# A nanobody against a GIY-YIG domain protein: interface review

The site on this bacterial GIY-YIG domain-containing protein posed a problem of mixed chemistry. Aromatic and aliphatic side chains lay among aspartates, a glutamate and several basic residues, so a binder had to cover nonpolar surface while leaving nearby charges either paired or in contact with water.

Target sequence: MNIKNREKEIEEIVNGVFKIIDKDNIDEIKYDVISRGCPHEPKGLPKNKMGIYMFIYGDRFLKIGRVGNKSNARFVSQHYNPNSSKSNLAKSILKDEDMKDFNLDEKSVGKWIKDECFRIDILVDDSLGIRALSVIESILQYKYKPIYEGFKSQR

Starting nanobody (VHH) sequence: QVKLQQSGGGLVQPGGSLRLSCAASESILSYGMTGWYRQAPGNQRELVATISPFGRIDYADSVKGRFTISRDNAKNTVYLQMNNLEPGDTAVYYCNLKILSARGRVYDYWGQGTQVTVSS

Backbone model:
Amino acid sequence: MNIKNREKEIEEIVNGVFKIIDKDNIDEIKYDVISRGCPHEPKGLPKNKMGIYMFIYGDRFLKIGRVGNKSNARFVSQHYNPNSSKSNLAKSILKDEDMKDFNLDEKSVGKWIKDECFRIDILVDDSLGIRALSVIESILQYKYKPIYEGFKSQR
Amino acid sequence: QVKLQQSGGGLVQPGGSLRLSCAASESILSYGMTGWYRQAPGNQRELVATISPFGRIDYADSVKGRFTISRDNAKNTVYLQMNNLEPGDTAVYYCNLKILSARGRVYDYWGQGTQVTVSS
């Protein structure tokens, strides 16, 4: 597992989108690719930031998503508690029949995610705008094909 | 096809030490949960130790402080160092690898088993 290669790939994607976007002051828009590690503790969104979060187990992306600056609960907590929202990582893991061998339940899955998944965040200034962030997220979804965030489940 | 080849068991006196080895046929140990299990006659197979893809290690309470799991990714091998062995450690020891595939399936591989006997 080469996390530094993943970080470089992600930076290249973000920089590539920045070169395509025709937006005033694009050179002043800052971003950070942050490896939270494994084990990890999530951290809240800084003021005036948007985020993309990525969860990795072994060599596989489990979930990739984005949040605007008003969605801190989704960024910091919802994915670790299966009952916190309609769609989150913890719930997806518990519903996955192929994950039954891990013997996870509602009480253990949140800790398992923190202890066993590597987390990478991308923090971007709000001034980029949510549409551009969604482009970055979509490219990451396409490239890494996360198990729980790919194409719609009715497919 | 992944194969797990075990070695290193045998007969030892109480208080002695053994080192078990489990070599995978492919460079895959960092892609999944690797562990050691053991089964004494008449008992269920029980977990002894695990090492996760990113290096988190867990031990059963009965072996903490005496057993050490380690992984050498360059040699594609996981080890179990067993110190201060007791007659209750007598069992067949199995290495195990659980890998999450690109399609989200869990593949579960087992070694052939290695007898460890601690005779008093």

Every structure and outcome here came from computational prediction, and none from an assay. Residues are numbered sequentially along each chain, without an antibody numbering scheme.

In the starting model, the binder's CDR2 set Pro53 and Phe54 against target Tyr57 and Gly58, while its Ser52 and Arg56 engaged target Glu116. CDR3 placed Leu100 against target Tyr57, Arg60 and Ile147, and CDR1 rested Tyr31 on target Asp59. Each variant was made from the best design so far, called the parent.

## CDR2 and CDR3 on either side of target Tyr57

Against the parent, R56Y with L100R was predicted to leave the nanobody a poorer binder. Binder Arg56 had formed salt bridges with target Asp115 and Glu116, and Leu100 had supplied nonpolar packing. The variant could not be placed reliably, so its contacts were unknown. Removing a charge from an acidic patch and adding one at a packing site could both have been costly, but their effects were not separated.

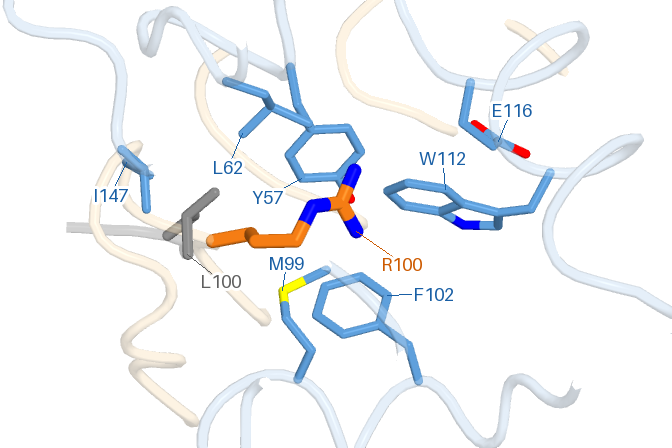
L100R is laid onto the parent's pose near target Tyr57, Phe102 and Ile147, with the old side chain gray, the new one orange and target residues blue. Dashes in these pictures mark polar contacts in a single prediction; only those that persist from model to model count as bonds in the text.

The I99Y variant was modelled as a stronger binder than the parent and replaced it. Ile99 in CDR3 had made no consistent contact, whereas the tyrosine hydrogen-bonded to target Arg60. Binder Tyr31 also came to lie against that arginine, and binder Arg105 gained a salt bridge with target Asp98. Tyrosine's greater reach and polar tip probably suited a partner that isoleucine could not engage.

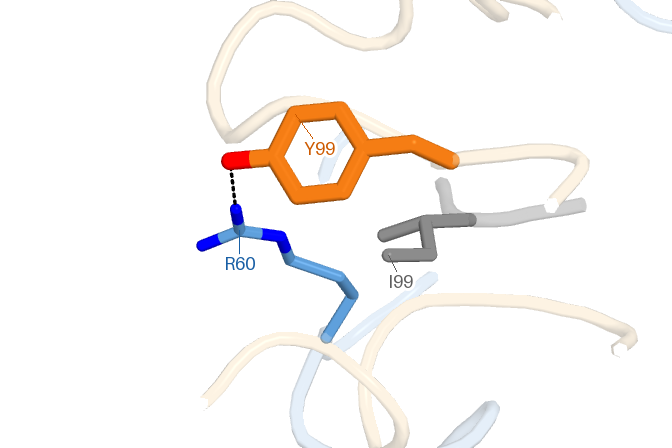
I99Y is shown with target Arg60.

## CDR1 and the CDR3 contacts near target Asp98

For Y31V, G32A and R105K together, the computed result was a gain in binding, and all three were carried forward. In CDR1, Val31 lay against target Gly58 and Asp59, where tyrosine had covered Asp59 and Arg60, and Ala32 lost the glycine's faint contact with target Tyr57. In CDR3, Lys105 only grazed target Asp98, giving up the salt bridge, while binder Lys98 gained packing against target Asp101. A compact valine may have fitted the target loop better, but the gain could not be assigned to it alone.

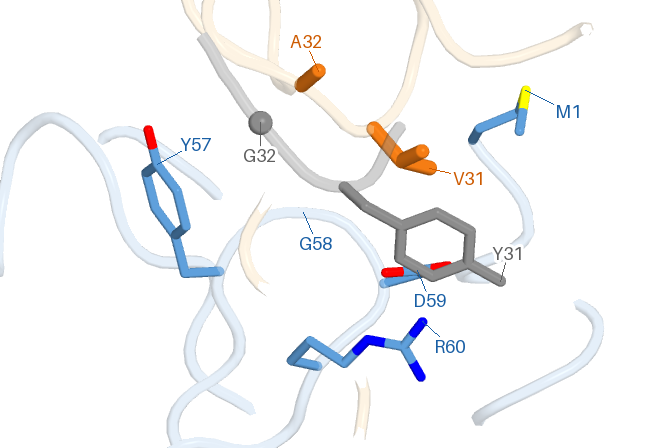
Y31V and G32A are shown beside target Tyr57, Gly58, Asp59 and Arg60.

With V106E, the predicted association deteriorated sharply. Val106 in CDR3 had packed against target Asp98 and Phe102 and made a backbone hydrogen bond to the aspartate. No dependable pose emerged for the variant. A carboxylate next to an acid and an aromatic ring would plausibly bring repulsion while taking away nonpolar cover.

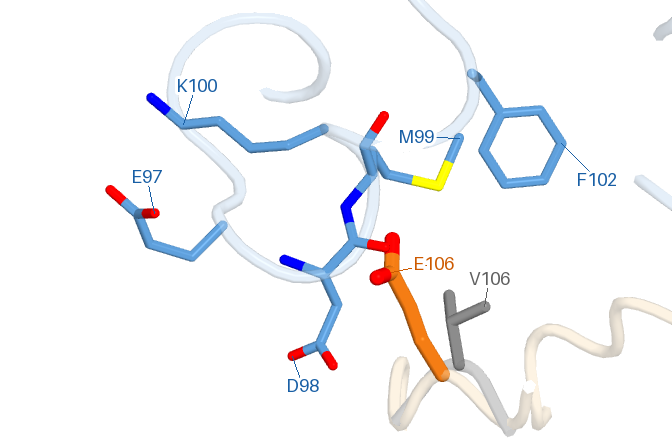
V106E is overlaid on the parent's pose near target Glu97, Asp98 and Phe102.

## The surface around target Tyr57 and Ile147

The combination of V31Y, L100Q and D108R was expected to make a far poorer binder than the parent. The model found no convincing placement for it. The changes restored bulk beside target Asp59, made binder position 100 polar, and reversed the charge of binder Asp108, which had sat near target Asp101. That reversal looked favorable on paper, but any benefit was hidden in the combined result.

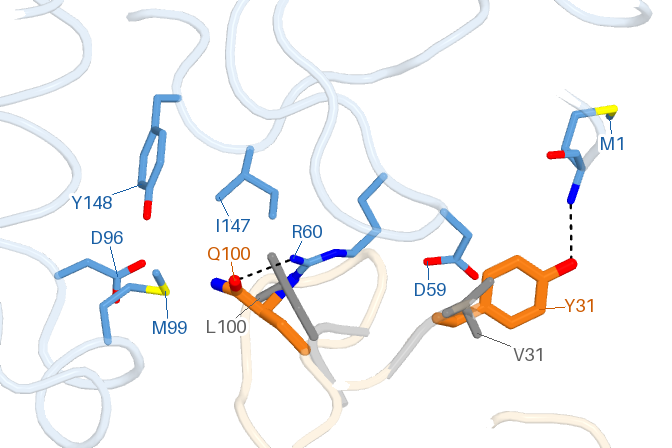
L100Q and V31Y are shown with target Asp59, Arg60, Met99 and Ile147.

The P53Y variant was predicted to bind much more weakly than the parent. Pro53 in CDR2 had fitted against target Tyr57 and Gly58, and with tyrosine the binding geometry became uncertain. Proline is compact and restricts the backbone, so a large ring may have crowded the contact or loosened the loop.

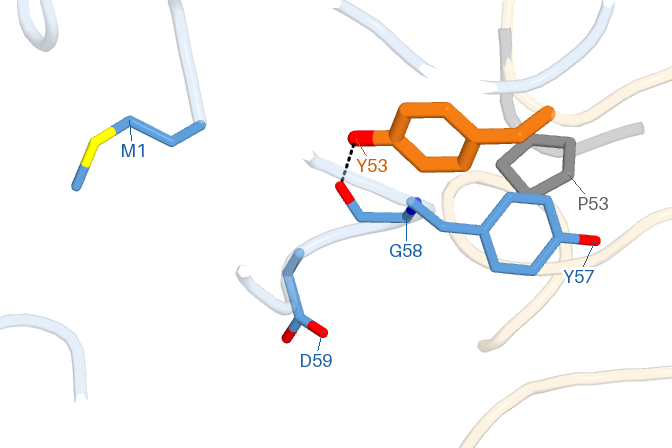
P53Y is shown with target Met1, Tyr57, Gly58 and Asp59.

For L100S, the modelled result was a large loss of binding. The binder's leucine had packed against target Tyr57, Arg60 and Ile147, with a backbone hydrogen bond to Arg60, and the serine variant had no trustworthy pose. Serine can make the same backbone bond, so this isolated change pointed to the leucine's nonpolar bulk as the important feature. That reading also fitted the earlier variants containing arginine or glutamine here.

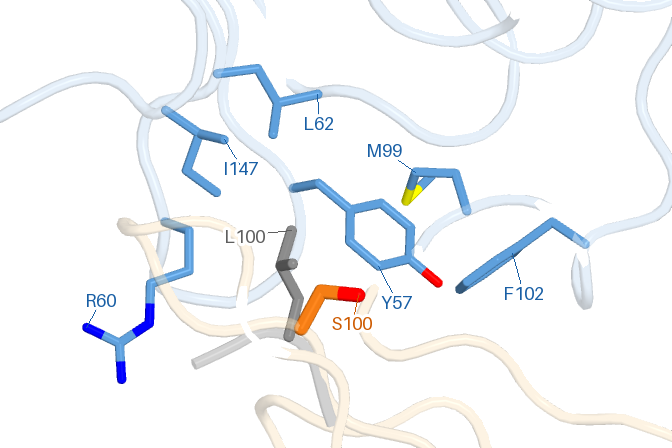
L100S is laid onto the parent's pose among target Tyr57, Arg60, Leu62 and Ile147.

With G104F, association appeared to fall steeply in the prediction. Gly104 in CDR3 had only brushed target Asp98 and Ile147, and phenylalanine packed against both and against Tyr148. Elsewhere, however, binder Met33, Lys98 and Leu100 lost their packing against target Phe102, Asp101 and Arg60, respectively. The ring seemed to win local contact by displacing other parts of the interface.

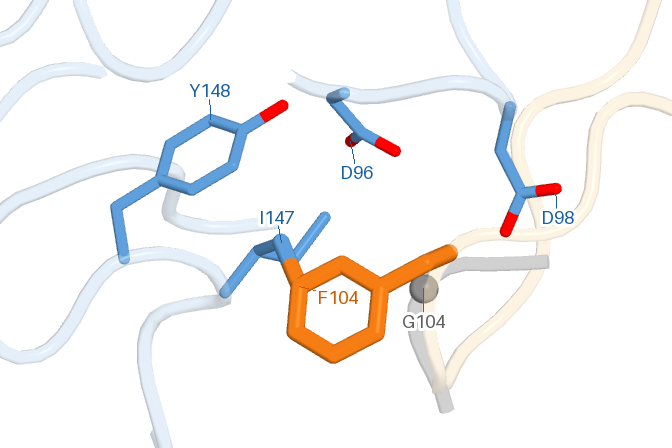
G104F is shown with target Asp96, Asp98, Ile147 and Tyr148.

Against the same parent, G104Y was predicted to give a poorer binder, though the drop was smaller than with phenylalanine. The tyrosine packed against target Ile147, and the contacts did not explain the loss. Both results would fit a loop that needed glycine's small size or backbone freedom.

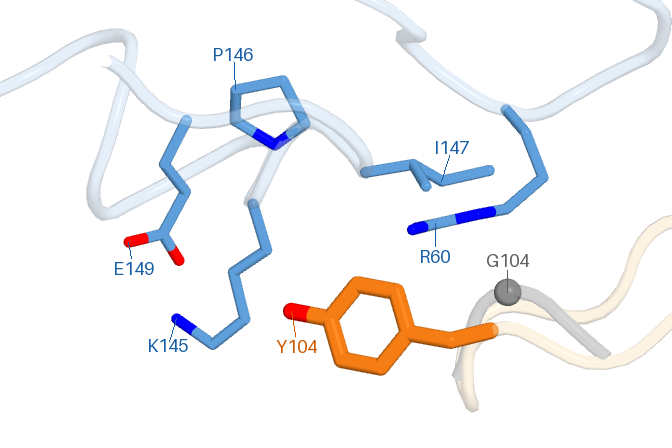
G104Y is shown near target Lys145, Pro146, Ile147 and Glu149.

## CDR2 at the acidic helix and target Gly58

The variant carrying S52K and R56H was computed to be a weaker binder than the parent. Binder Lys52 replaced the serine's hydrogen bond to target Glu116 with packing and a salt bridge. Binder His56 made only a hydrogen bond to that glutamate, where arginine had bridged to both Asp115 and Glu116, and binder Leu100 lost its packing against target Arg60. Moving the positive charge along CDR2 apparently failed to reproduce the arginine's reach, although neither change was tested alone.

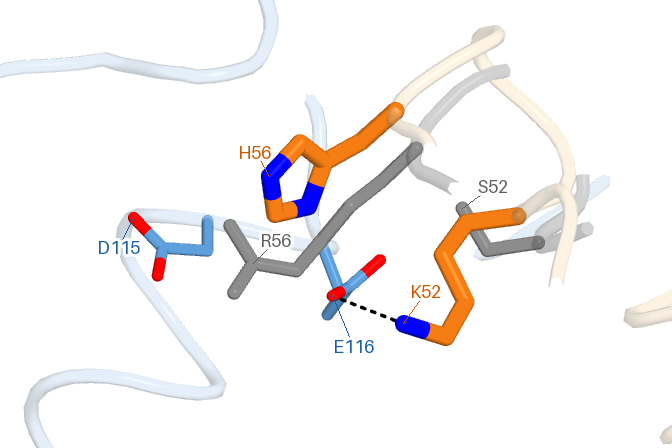
R56H and S52K are shown with target Asp115 and Glu116.

When P53N was paired with S101T, the predicted result was a large loss relative to the parent. The complex was too uncertain to yield new contacts. Binder Ser101 had only skimmed target Arg60 and Ile147, whereas Pro53 had packed against target Tyr57 and Gly58. Given the P53Y result, losing proline was the likelier cause, though the threonine could have contributed.

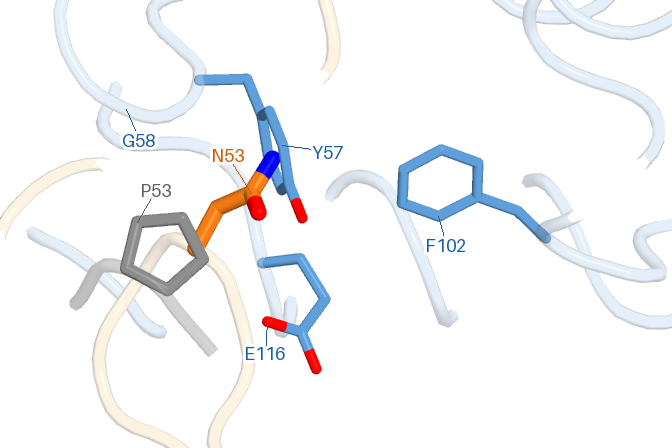
P53N is superimposed on the parent's pose near target Tyr57, Gly58, Phe102 and Glu116.

## Contacts at target Asp98, Phe102 and Arg60

With K105R, the modelled association held about level, and the parent kept its lysine. Arginine restored the salt bridge to target Asp98, which the lysine had scarcely reached. An exposed ion pair often gains little over hydration of the separate charges, which may explain the tie. The result also suggested that the earlier three-change gain had come from CDR1.

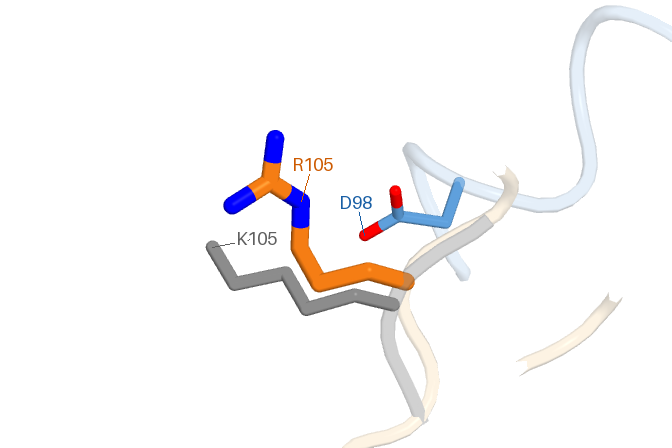
K105R is shown with target Asp98.

Together, M33L and A102E were predicted to make a better binder, which became the parent. Leu33 in CDR1 packed against target Phe102, as methionine had. Glu102 in CDR3 lay against target Arg60, which alanine had hardly contacted, while binder Lys98 lost its packing against target Asp101. A less flexible nonpolar side chain and an acid near an arginine were both plausible benefits, but no salt bridge appeared and neither change was isolated.

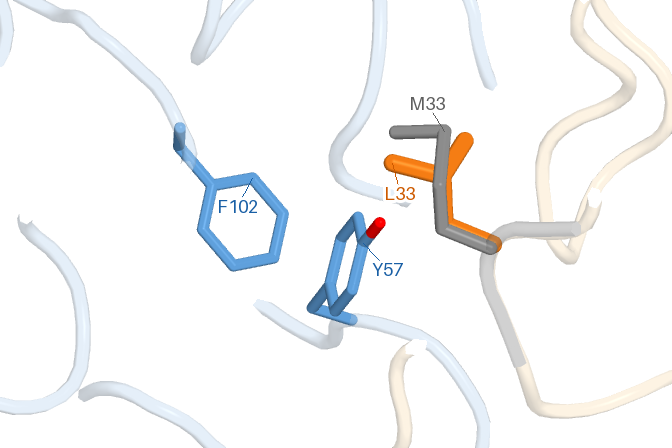
M33L is shown with target Tyr57 and Phe102.

## Binder Ser52 and target Glu116

The S52H variant was a weaker binder than the parent in the prediction. Histidine kept a hydrogen bond to target Glu116 and added packing against it, so the contacts alone did not account for the decline. The ring may have fitted less comfortably than a small hydroxyl group.

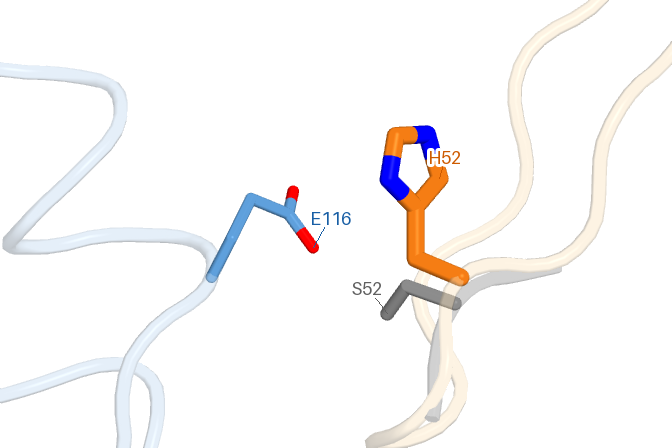
S52H is shown with target Glu116.

For S52P, computed binding showed a large loss. Proline touched target Glu116 but had no donor to replace the serine's hydrogen bond. Binder Arg56 also lost its salt bridge to that glutamate, and binder Phe54 came away from target Tyr57. A new backbone hydrogen bond from binder Ser101 to target Arg60 did not make up for what looked like a distortion of CDR2.

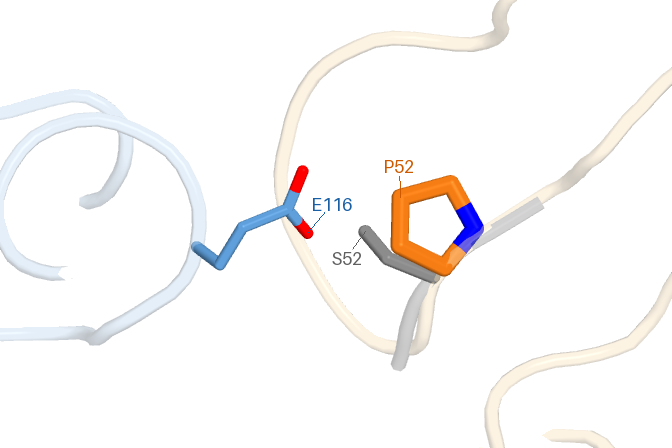
S52P is shown beside target Glu116.

With S52G and K98N, association was predicted to deteriorate greatly. Binder Gly52 lost the hydrogen bond to target Glu116, and binder position 98 traded a marginal contact with target Asp101 for one with Phe102. Binder Leu33 no longer packed against that phenylalanine, and the backbone bond from binder Val106 to target Asp98 disappeared. The missing hydroxyl may have mattered, but so may a shift in CDR3.

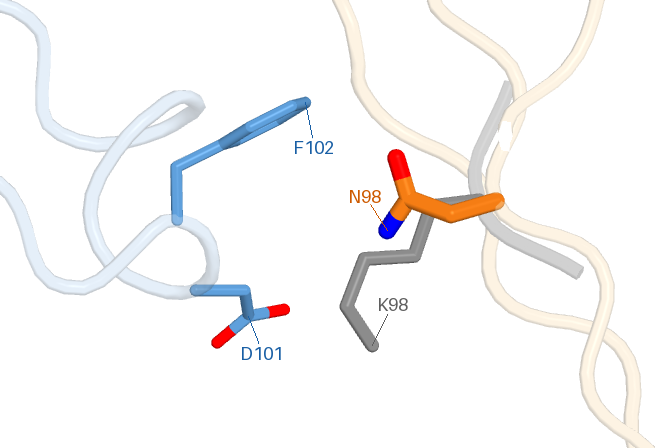
K98N is shown with target Asp101 and Phe102.

Against the parent, V31F, S52T and G104Q were expected to leave a much poorer binder. Binder Phe31 retained the contacts with target Gly58 and Asp59, Thr52 still hydrogen-bonded to target Glu116, and Gln104 gained a hydrogen bond to the backbone of target Ile147. Yet binder Phe54 lost contact with target Tyr57 and Gly58, and Val106 lost its backbone bond to target Asp98. All three changes added bulk, and any of them might have unseated those neighbors.

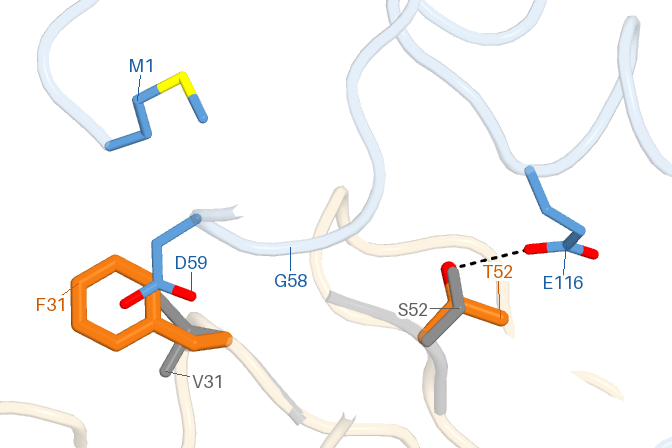
V31F and S52T are shown with target Gly58, Asp59 and Glu116.

## CDR1 behind the contact surface

The L29V variant was modelled as a stronger binder than the parent and was kept. Neither leucine nor valine at this CDR1 position made steady contact with the target. The new interaction lay in CDR3, where binder Arg103 gained a backbone hydrogen bond to target Arg155. An indirect effect on loop arrangement was possible, but the contacts did not reveal a mechanism.

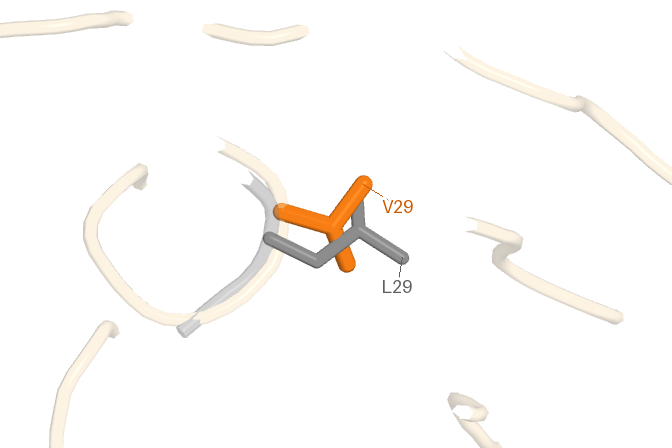
L29V is shown with no target residue close enough to be drawn.

## The assembled interface

The best design carried L29V, Y31V, G32A, M33L, I99Y, A102E and R105K. It was predicted to bind far better than the starting nanobody, with moderate confidence in the modelled interface.

Final sequence: QVKLQQSGGGLVQPGGSLRLSCAASESIVSVALTGWYRQAPGNQRELVATISPFGRIDYADSVKGRFTISRDNAKNTVYLQMNNLEPGDTAVYYCNLKYLSERGKVYDYWGQGTQVTVSS

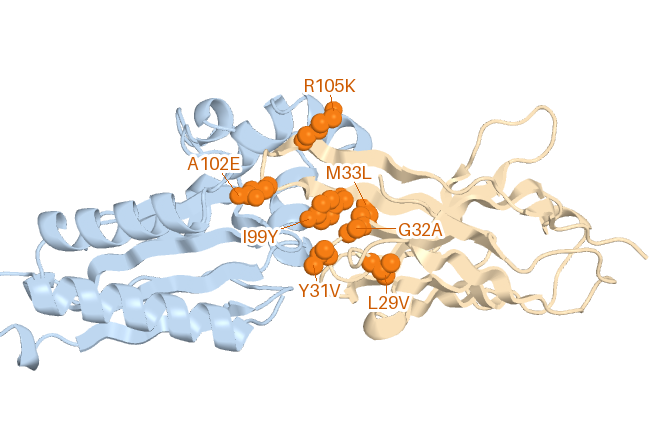
The whole final complex is shown with the target pale blue, the binder pale orange and the side chains that differ from the start as orange spheres.

The predictions favored a nonpolar center built from binder Pro53, Phe54 and Leu100 around target Tyr57, with binder Leu33 and Val106 covering target Phe102. Single changes supported keeping proline at 53, leucine at 100 and valine at 106, while the case for Phe54 rested on its contacts alone. Around that center, they favored the binder's small Ser52 and long, cationic Arg56 at target Glu116 and Asp115, and its Tyr99 hydrogen-bonding to target Asp59 and Arg60. Binder Val29 helped without direct contact, whereas Val31, Ala32, Leu33 and Glu102 were supported only in combinations. Binder position 105 accepted lysine or arginine about equally.

The models disfavored polar replacements for binder Leu100, an acid at 106, aromatic rings at 53 or 104, and every variant that replaced Ser52. Larger side chains often added local contacts while predicted binding fell, so the predictions favored additions that left the existing CDR2 and CDR3 anchors in place.